Student: The target is a DUF2288 domain-containing protein from Pseudomonadota: MTNPKEILRAKVNLETAQMQWREMQRYFASGAAIFVAPELDLVETAYQMSEDNAPLISQWMAAGQFGKVTDEQAQVWWDADAVLWAVVVSPWVLVQPAGDDN

The starting design is a 68-residue minibinder: QPKKLSKEEAKELFYEIIGKYEEPSENMVEIVVMQIEDMSEEETKSFLMENEGVSEEVSEAFVAEYYA

This is the structural model for those sequences.
Amino acid sequence: MTNPKEILRAKVNLETAQMQWREMQRYFASGAAIFVAPELDLVETAYQMSEDNAPLISQWMAAGQFGKVTDEQAQVWWDADAVLWAVVVSPWVLVQPAGDDN
Amino acid sequence: QPKKLSKEEAKELFYEIIGKYEEPSENMVEIVVMQIEDMSEEETKSFLMENEGVSEEVSEAFVAEYYA
């Protein structure tokens, strides 16, 4: 029934939260914040990162789907008072644009 | 004037200087090199000390070579 990988994915899913970008400036300032593109599954991304899947992380980086939160992006999110999905994969905080849902 | 190491050169330097004291995970190295790319020398030193738990002495050694 329960295999270890499914347990880890469920744990990541439970630890994922929506947060306002303006409340995350310490993570951005310290370089701990990592951008995850909206087309990626944030929970799967965090899981693969926790598994040290460096080849997959590198593929995402090369595709622009996983990377640095740029100063430009940070300013856009600040001005918009954006809400993002966030999950911690220590020492990093992964942030993904949340959909503009009602 | 600032010389910019290639990503592979930066990873090698990280293993050489910081890896001497503790074995980093592969994705740790990938992410560190990505995050420091746009940082100043002082920012990189602080980053290594705050986020990676690297001693001040080792952090200074890394940035001296990376920004040489």

How does it sit?

Tutor: All structures and outcomes here are a model's predictions, plausible but never measured. The binder's second helix does most of the touching. Its Glu26 and Asn27 hydrogen-bond to target Asp52, and its Glu30 to target Ser58. Binder Met28, Ile31 and Val32 gather around target Trp92, while Met34 rests on target Met61, Phe66 and Gly67. Binder Gln35 bonds to the backbone of target Gly31 and Ala33. From the third helix, Phe47 also meets that tryptophan, and Asn51 bonds to target Ser30.

Student: What does the replacement S25A do?

Tutor: Predicted binding is reduced, and the binder has no reliable placement. Its Ser25, just before the second helix, only grazes target Asp52. Alanine lacks the hydroxyl, which may help cap that helix.

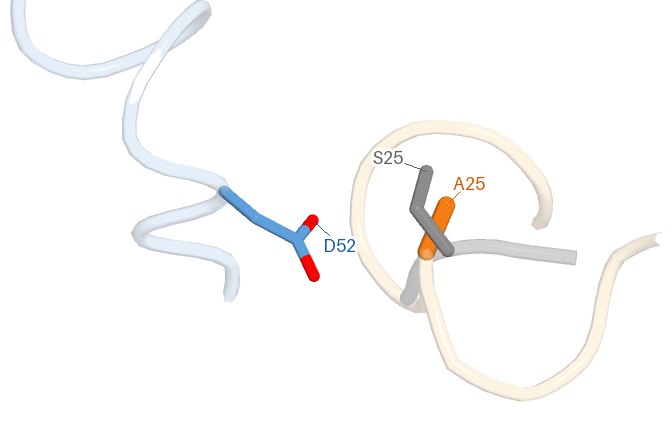
S25A overlaid on the earlier pose near target Asp52, with the old side chain gray, the new orange and target residues blue. Only one of the repeated predictions is pictured each time, with dashes for its possible hydrogen bonds; the text counts only contacts that most of the models share.

Student: And E30D with V32A?

Tutor: They reduce predicted binding, leaving the pose uncertain. Both shorten binder side chains, so aspartate may fall short of target Ser58 and alanine may cover less of target Trp92.

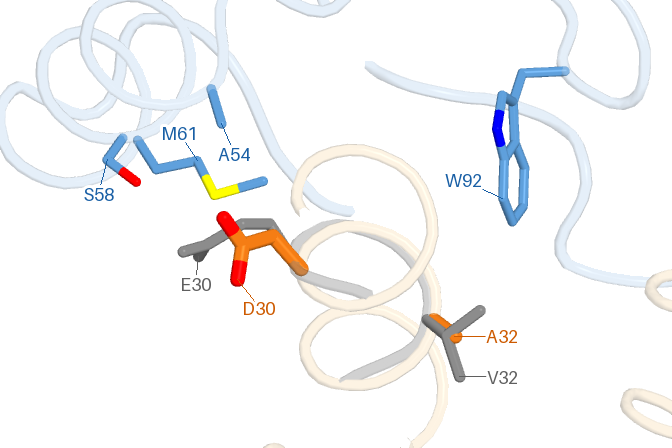
E30D and V32A overlaid on the earlier pose, with target Ala54, Ser58, Met61 and Trp92.

Student: Suppose S25A comes with E52R?

Tutor: Predicted binding is reduced, with no dependable pose. Binder Glu52, on the third helix, only brushes target Trp92. Since S25A alone already unsettles the model, we learn little about reversing that charge.

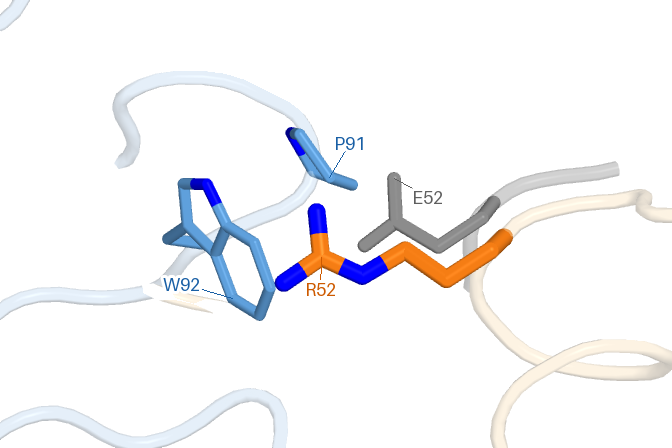
E52R overlaid on the earlier pose, with target Pro91 and Trp92.

Student: How about I31V and D38E?

Tutor: This design has reduced predicted binding and no clear placement. Binder Ile31 nestles among target Ile34, Phe66 and Trp92, a hydrophobic patch that valine may underfill. The loop residue beside target Lys68 also lengthens, so the cause is unresolved.

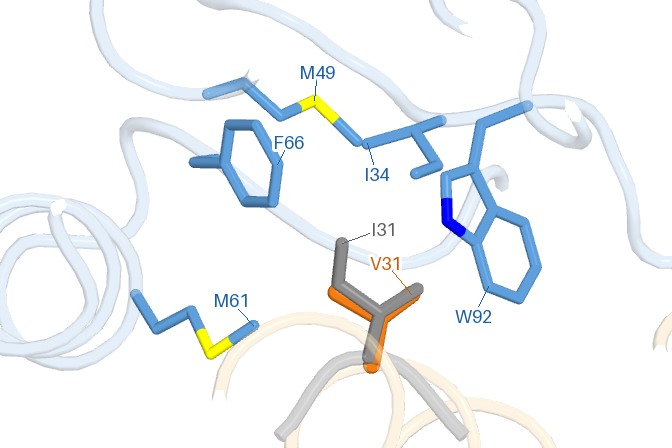
I31V overlaid on the earlier pose, with target Ile34, Met49, Met61, Phe66 and Trp92.

Student: What about Q35I with D38N?

Tutor: Predicted binding is reduced, and the pose is doubtful. Isoleucine cannot make the side-chain hydrogen bonds that binder Gln35 offers target Gly31 and Ala33, and asparagine removes a negative charge beside target Lys68. Either could matter.

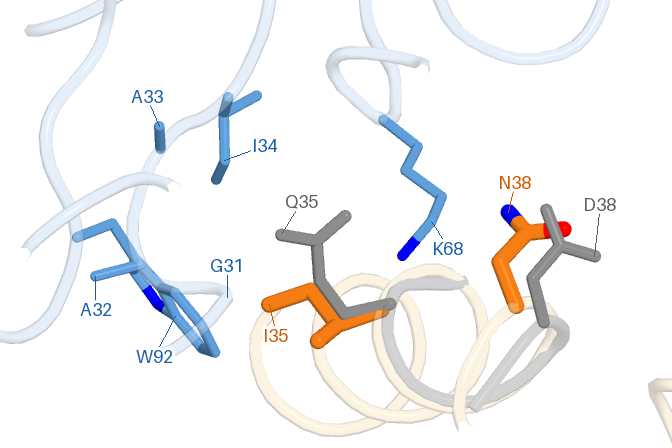
Q35I and D38N overlaid on the earlier pose, with target Gly31, Ala32, Ala33, Ile34, Lys68 and Trp92.

Student: And N27S?

Tutor: Predicted binding is improved. Binder Asn27 bonds to the backbone of target Met49. Serine gives that up, but keeps the backbone bond to target Asp52, adds its own hydrogen bond to that residue, and touches target Ala54. A short hydroxyl seems to suit the carboxylate. This becomes the working design.

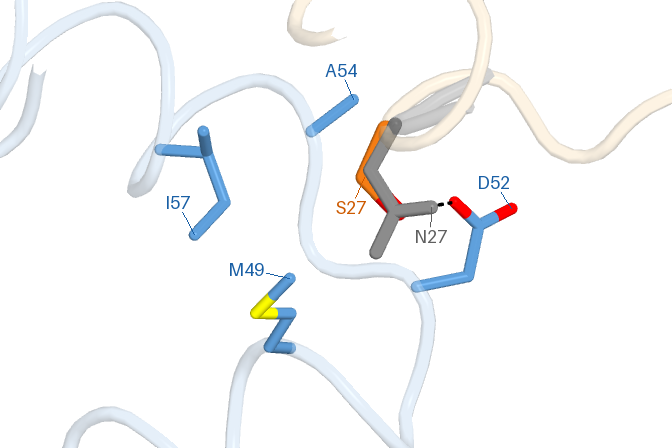
N27S with target Met49, Asp52, Ala54 and Ile57.

Student: What do M34D and N51D do to it?

Tutor: They reduce predicted binding. Binder Asp34 still touches target Met61 and bonds to the backbone of Lys68, but loses methionine's contact with Phe66 and Gly67. Binder residue 51 trades contact with target Pro91 for a bond to Ser30, while binder Gln35 loses its bond to target Gly31. The new polar contacts apparently don't repay the losses.

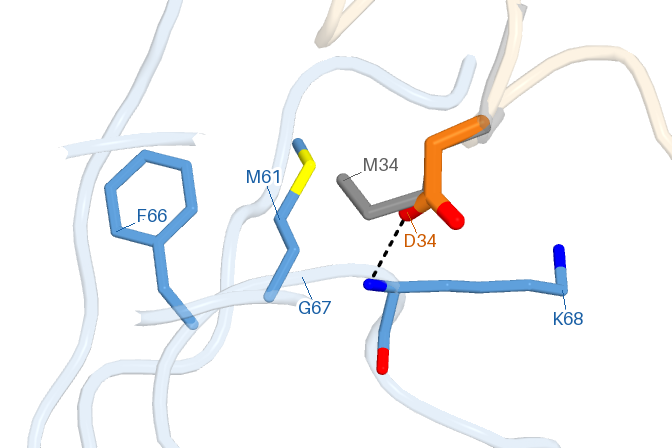
M34D with target Met61, Phe66, Gly67 and Lys68.

Student: And D38P with N51I?

Tutor: Predicted binding is reduced. Proline still lies against target Lys68, but isoleucine finds no lasting partner where asparagine meets target Pro91. Binder Gln35 also loses its backbone bond to that lysine, and binder Ser27 and Glu52 lose packing, suggesting a wider shift.

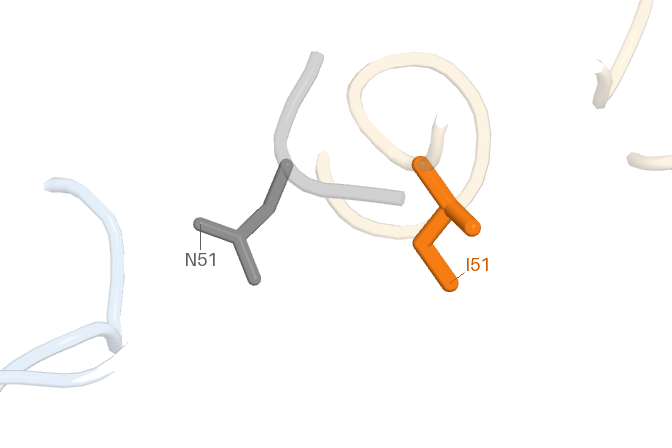
N51I, with the old binder overlaid on the new pose.

Student: What if I31V is paired with V32L?

Tutor: The pair reduces predicted binding. Binder Val31 keeps target Ile34, Phe66 and Trp92 but misses Met49, which isoleucine reaches in the working design. Binder Leu32 stays on the tryptophan, while Glu52 slips off it. Extra bulk next door seems no substitute for filling the patch.

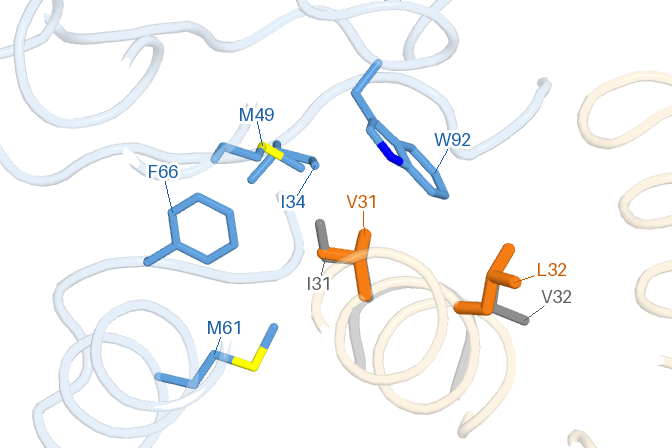
I31V and V32L with target Ile34, Met49, Met61, Phe66 and Trp92.

Student: And I31E alone?

Tutor: Predicted binding is greatly reduced, and no convincing pose remains. Glutamate would put a charge among target Ile34, Met49, Phe66 and Trp92, probably shedding its water without finding a partner.

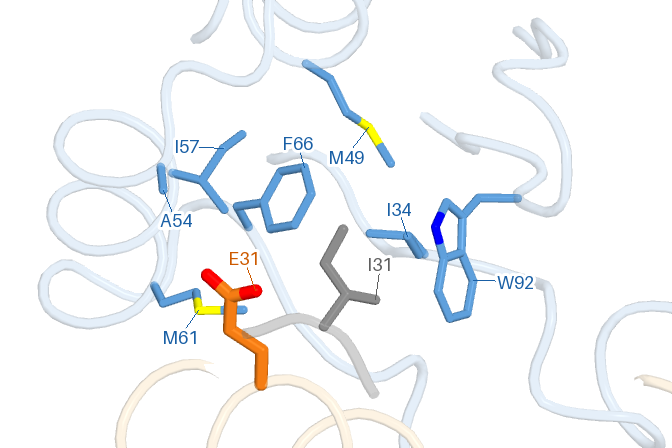
I31E overlaid on the earlier pose, with target Ile34, Met49, Ala54, Ile57, Met61, Phe66 and Trp92.

Student: How do M39P and E52G fare?

Tutor: Predicted binding is sharply reduced, with the placement uncertain. Glycine removes the binder side chain lying on target Trp92 and may loosen the third helix. Proline could distort the loop where binder Met39 skims target Gly31.

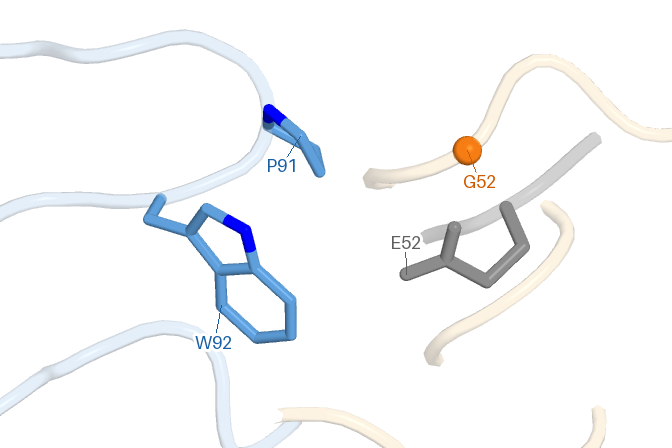
E52G with target Pro91 and Trp92.

Student: What about D38K?

Tutor: It reduces predicted binding. Binder Asp38 lies against target Lys68, whereas lysine makes no steady contact, plausibly because like charges repel. Binder Met28 also comes off target Trp92.

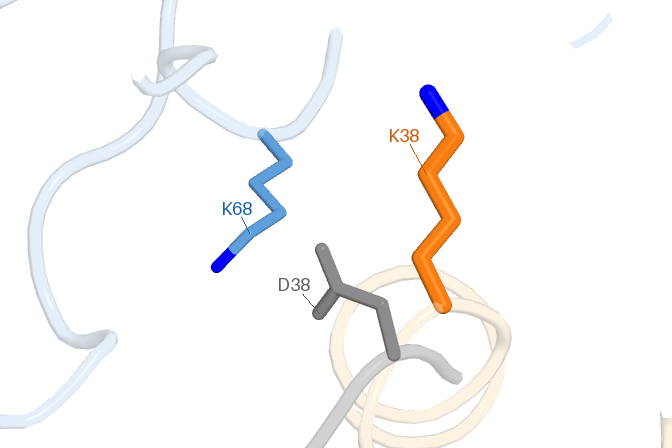
D38K with target Lys68.

Student: And S27N with I31L?

Tutor: Predicted binding is much reduced, and the pose is unreliable. Restoring asparagine undoes the helpful serine beside target Asp52. Leucine branches differently from isoleucine and may fit poorly against target Phe66 and Trp92, though its share is unknown.

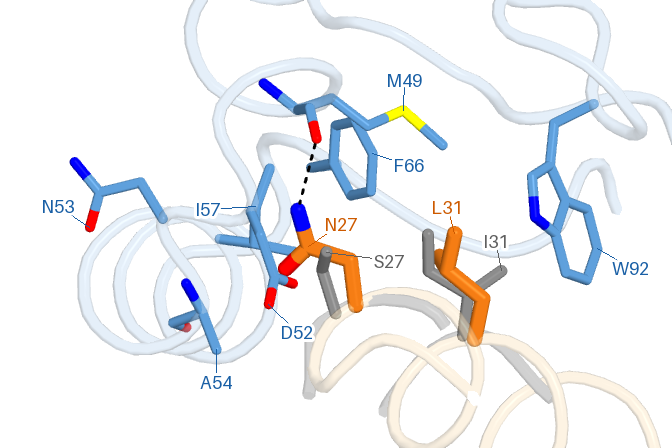
S27N and I31L with target Met49, Asp52, Asn53, Ala54, Ile57, Phe66 and Trp92.

Student: What happens with F14Y and E30L?

Tutor: Together they improve predicted binding, and both enter the working design. Binder Glu30, by now resting on target Met61, gives way to a leucine against target Ala54, a sensible nonpolar match. Binder residue 14, in the first helix, has no steady target contact either way, but an indirect contribution is possible.

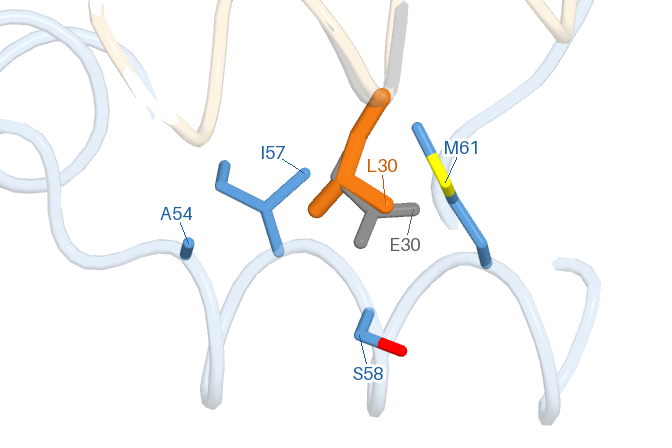
E30L with target Ala54, Ile57, Ser58 and Met61.

Student: And M34I with D38E?

Tutor: Predicted binding is reduced, although binder Gln35 gains a bond to the backbone of target Lys68. Isoleucine keeps target Met61 and Gly67 but misses Phe66, perhaps lacking methionine's flexible reach. Glutamate, like the aspartate it replaces, scarcely meets the lysine.

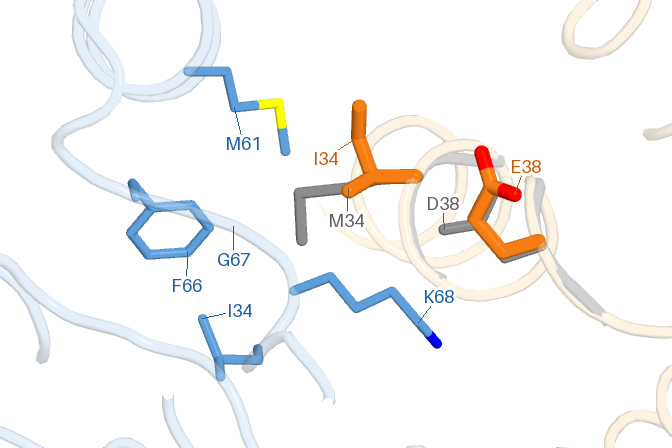
M34I and D38E with target Ile34, Met61, Phe66, Gly67 and Lys68.

Student: How about E22Q and E52L?

Tutor: Predicted binding is improved, so the working design takes both. Binder Leu52 lies on target Trp92 as glutamate does, but probably suits the aromatic ring better. Binder Asn51 regains its bond to the backbone of target Ser30. Binder residue 22, in a loop, stays clear of the target, though removing its charge might contribute.

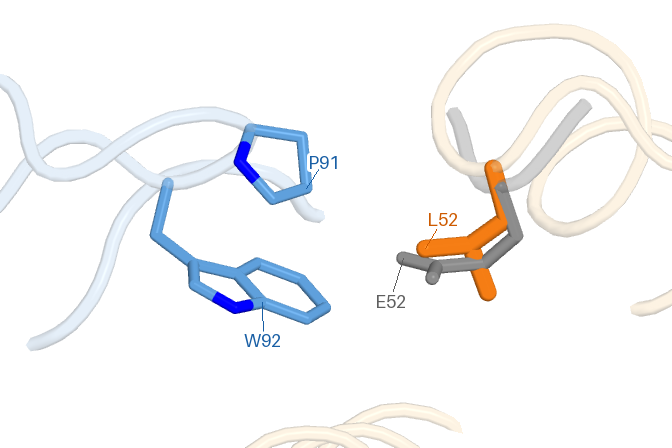
E52L with target Pro91 and Trp92.

Student: What do L30S and M34D do?

Tutor: They greatly reduce predicted binding. Serine loses leucine's hold on target Ala54 and merely brushes Ser58 and Met61. Aspartate keeps target Met61 and bonds to the backbone of Lys68, but abandons Ile34, Phe66 and Gly67. New contacts from binder Ser27 and Gln35 seem too little to replace that nonpolar cover.

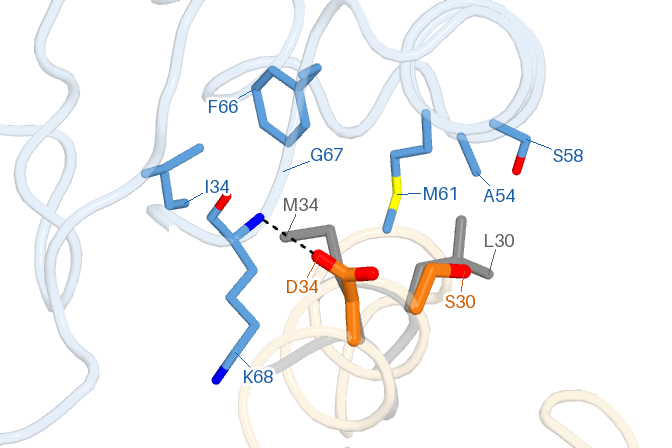
L30S and M34D with target Ile34, Ala54, Ser58, Met61, Phe66, Gly67 and Lys68.

Student: And S25A with D38A?

Tutor: Predicted binding is strongly reduced. The alanines keep much the same contacts with target Asp52 and Lys68, so those don't explain it. Elsewhere, despite some new packing, binder Met28 leaves target Trp92, Met34 leaves Phe66, and Gln35 loses its backbone bond to Lys68. The polar residues flanking the second helix may help position it.

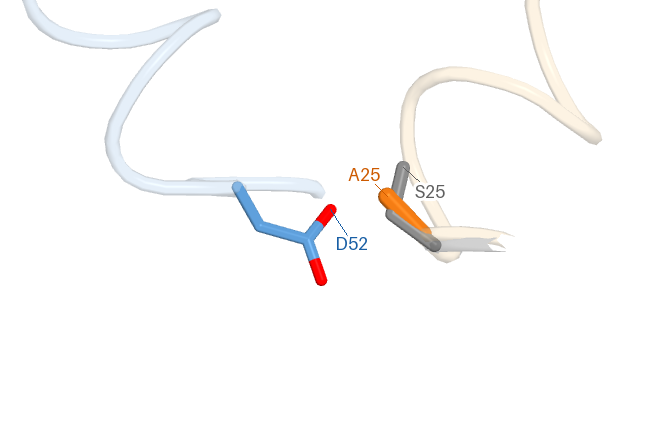
S25A with target Asp52.

Student: What about E26G and M28F?

Tutor: This design shows greatly reduced predicted binding. Glycine keeps the backbone bond to target Asp52 but loses contact with Ala54, and may destabilize the start of the helix. Phenylalanine meets target Pro91 and Trp92 as methionine does, so the contacts don't reveal whether its rigid ring is a burden.

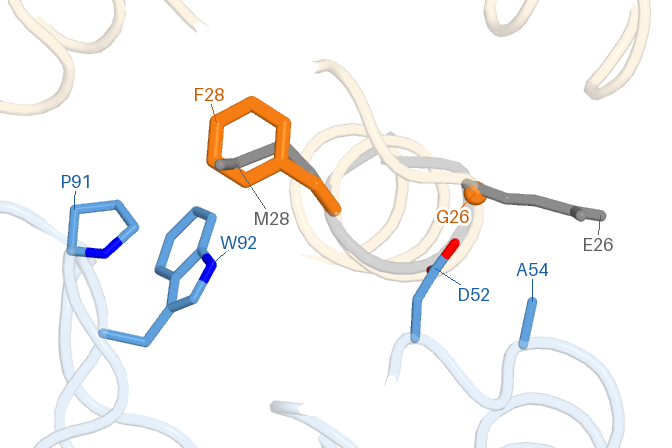
E26G and M28F with target Asp52, Ala54, Pro91 and Trp92.

Student: Which design comes out best overall?

Tutor: The one carrying F14Y, E22Q, N27S, E30L and E52L. Its predicted binding is greatly improved over the start, and its interface is modelled with confidence.

Its sequence is: QPKKLSKEEAKELYYEIIGKYQEPSESMVLIVVMQIEDMSEEETKSFLMENLGVSEEVSEAFVAEYYA

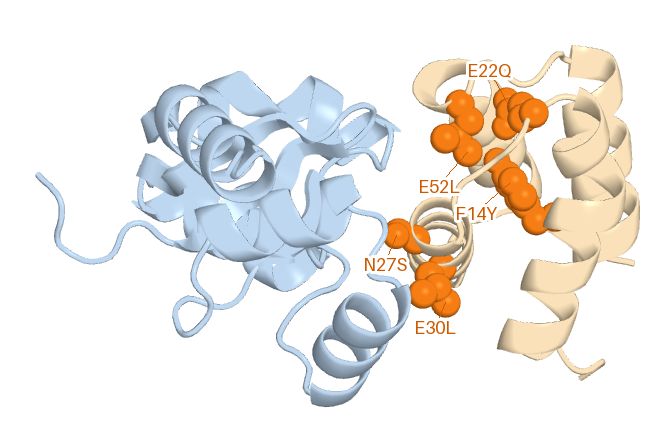
The whole final complex, with the target pale blue, the binder pale orange and side chains that differ from the start as orange spheres.

Student: So what does this target want from a binder?

Tutor: The predictions favor a hydrophobic center with well-placed hydrogen bonds at its edges. Binder Ile31 fills the patch formed by target Ile34, Met49, Phe66 and Trp92, and binder Met34 reaches across to target Met61 and Phe66. Binder Met28, Val32, Phe47 and Leu52 surround the tryptophan, while Leu30 covers target Ala54.

At one edge, they favor serines at binder positions 25 and 27 beside target Asp52, with Glu26 lending a backbone bond. At the other, binder Gln35 and Asn51 bond to the target's backbone, and Asp38 stays near target Lys68.

They disfavor a negative charge at binder position 31, a positive one at 38, and losing the hydroxyl at 25. Shorter or polar side chains in the center, and glycine or proline around the interface, also look unpromising, though that evidence comes from paired replacements.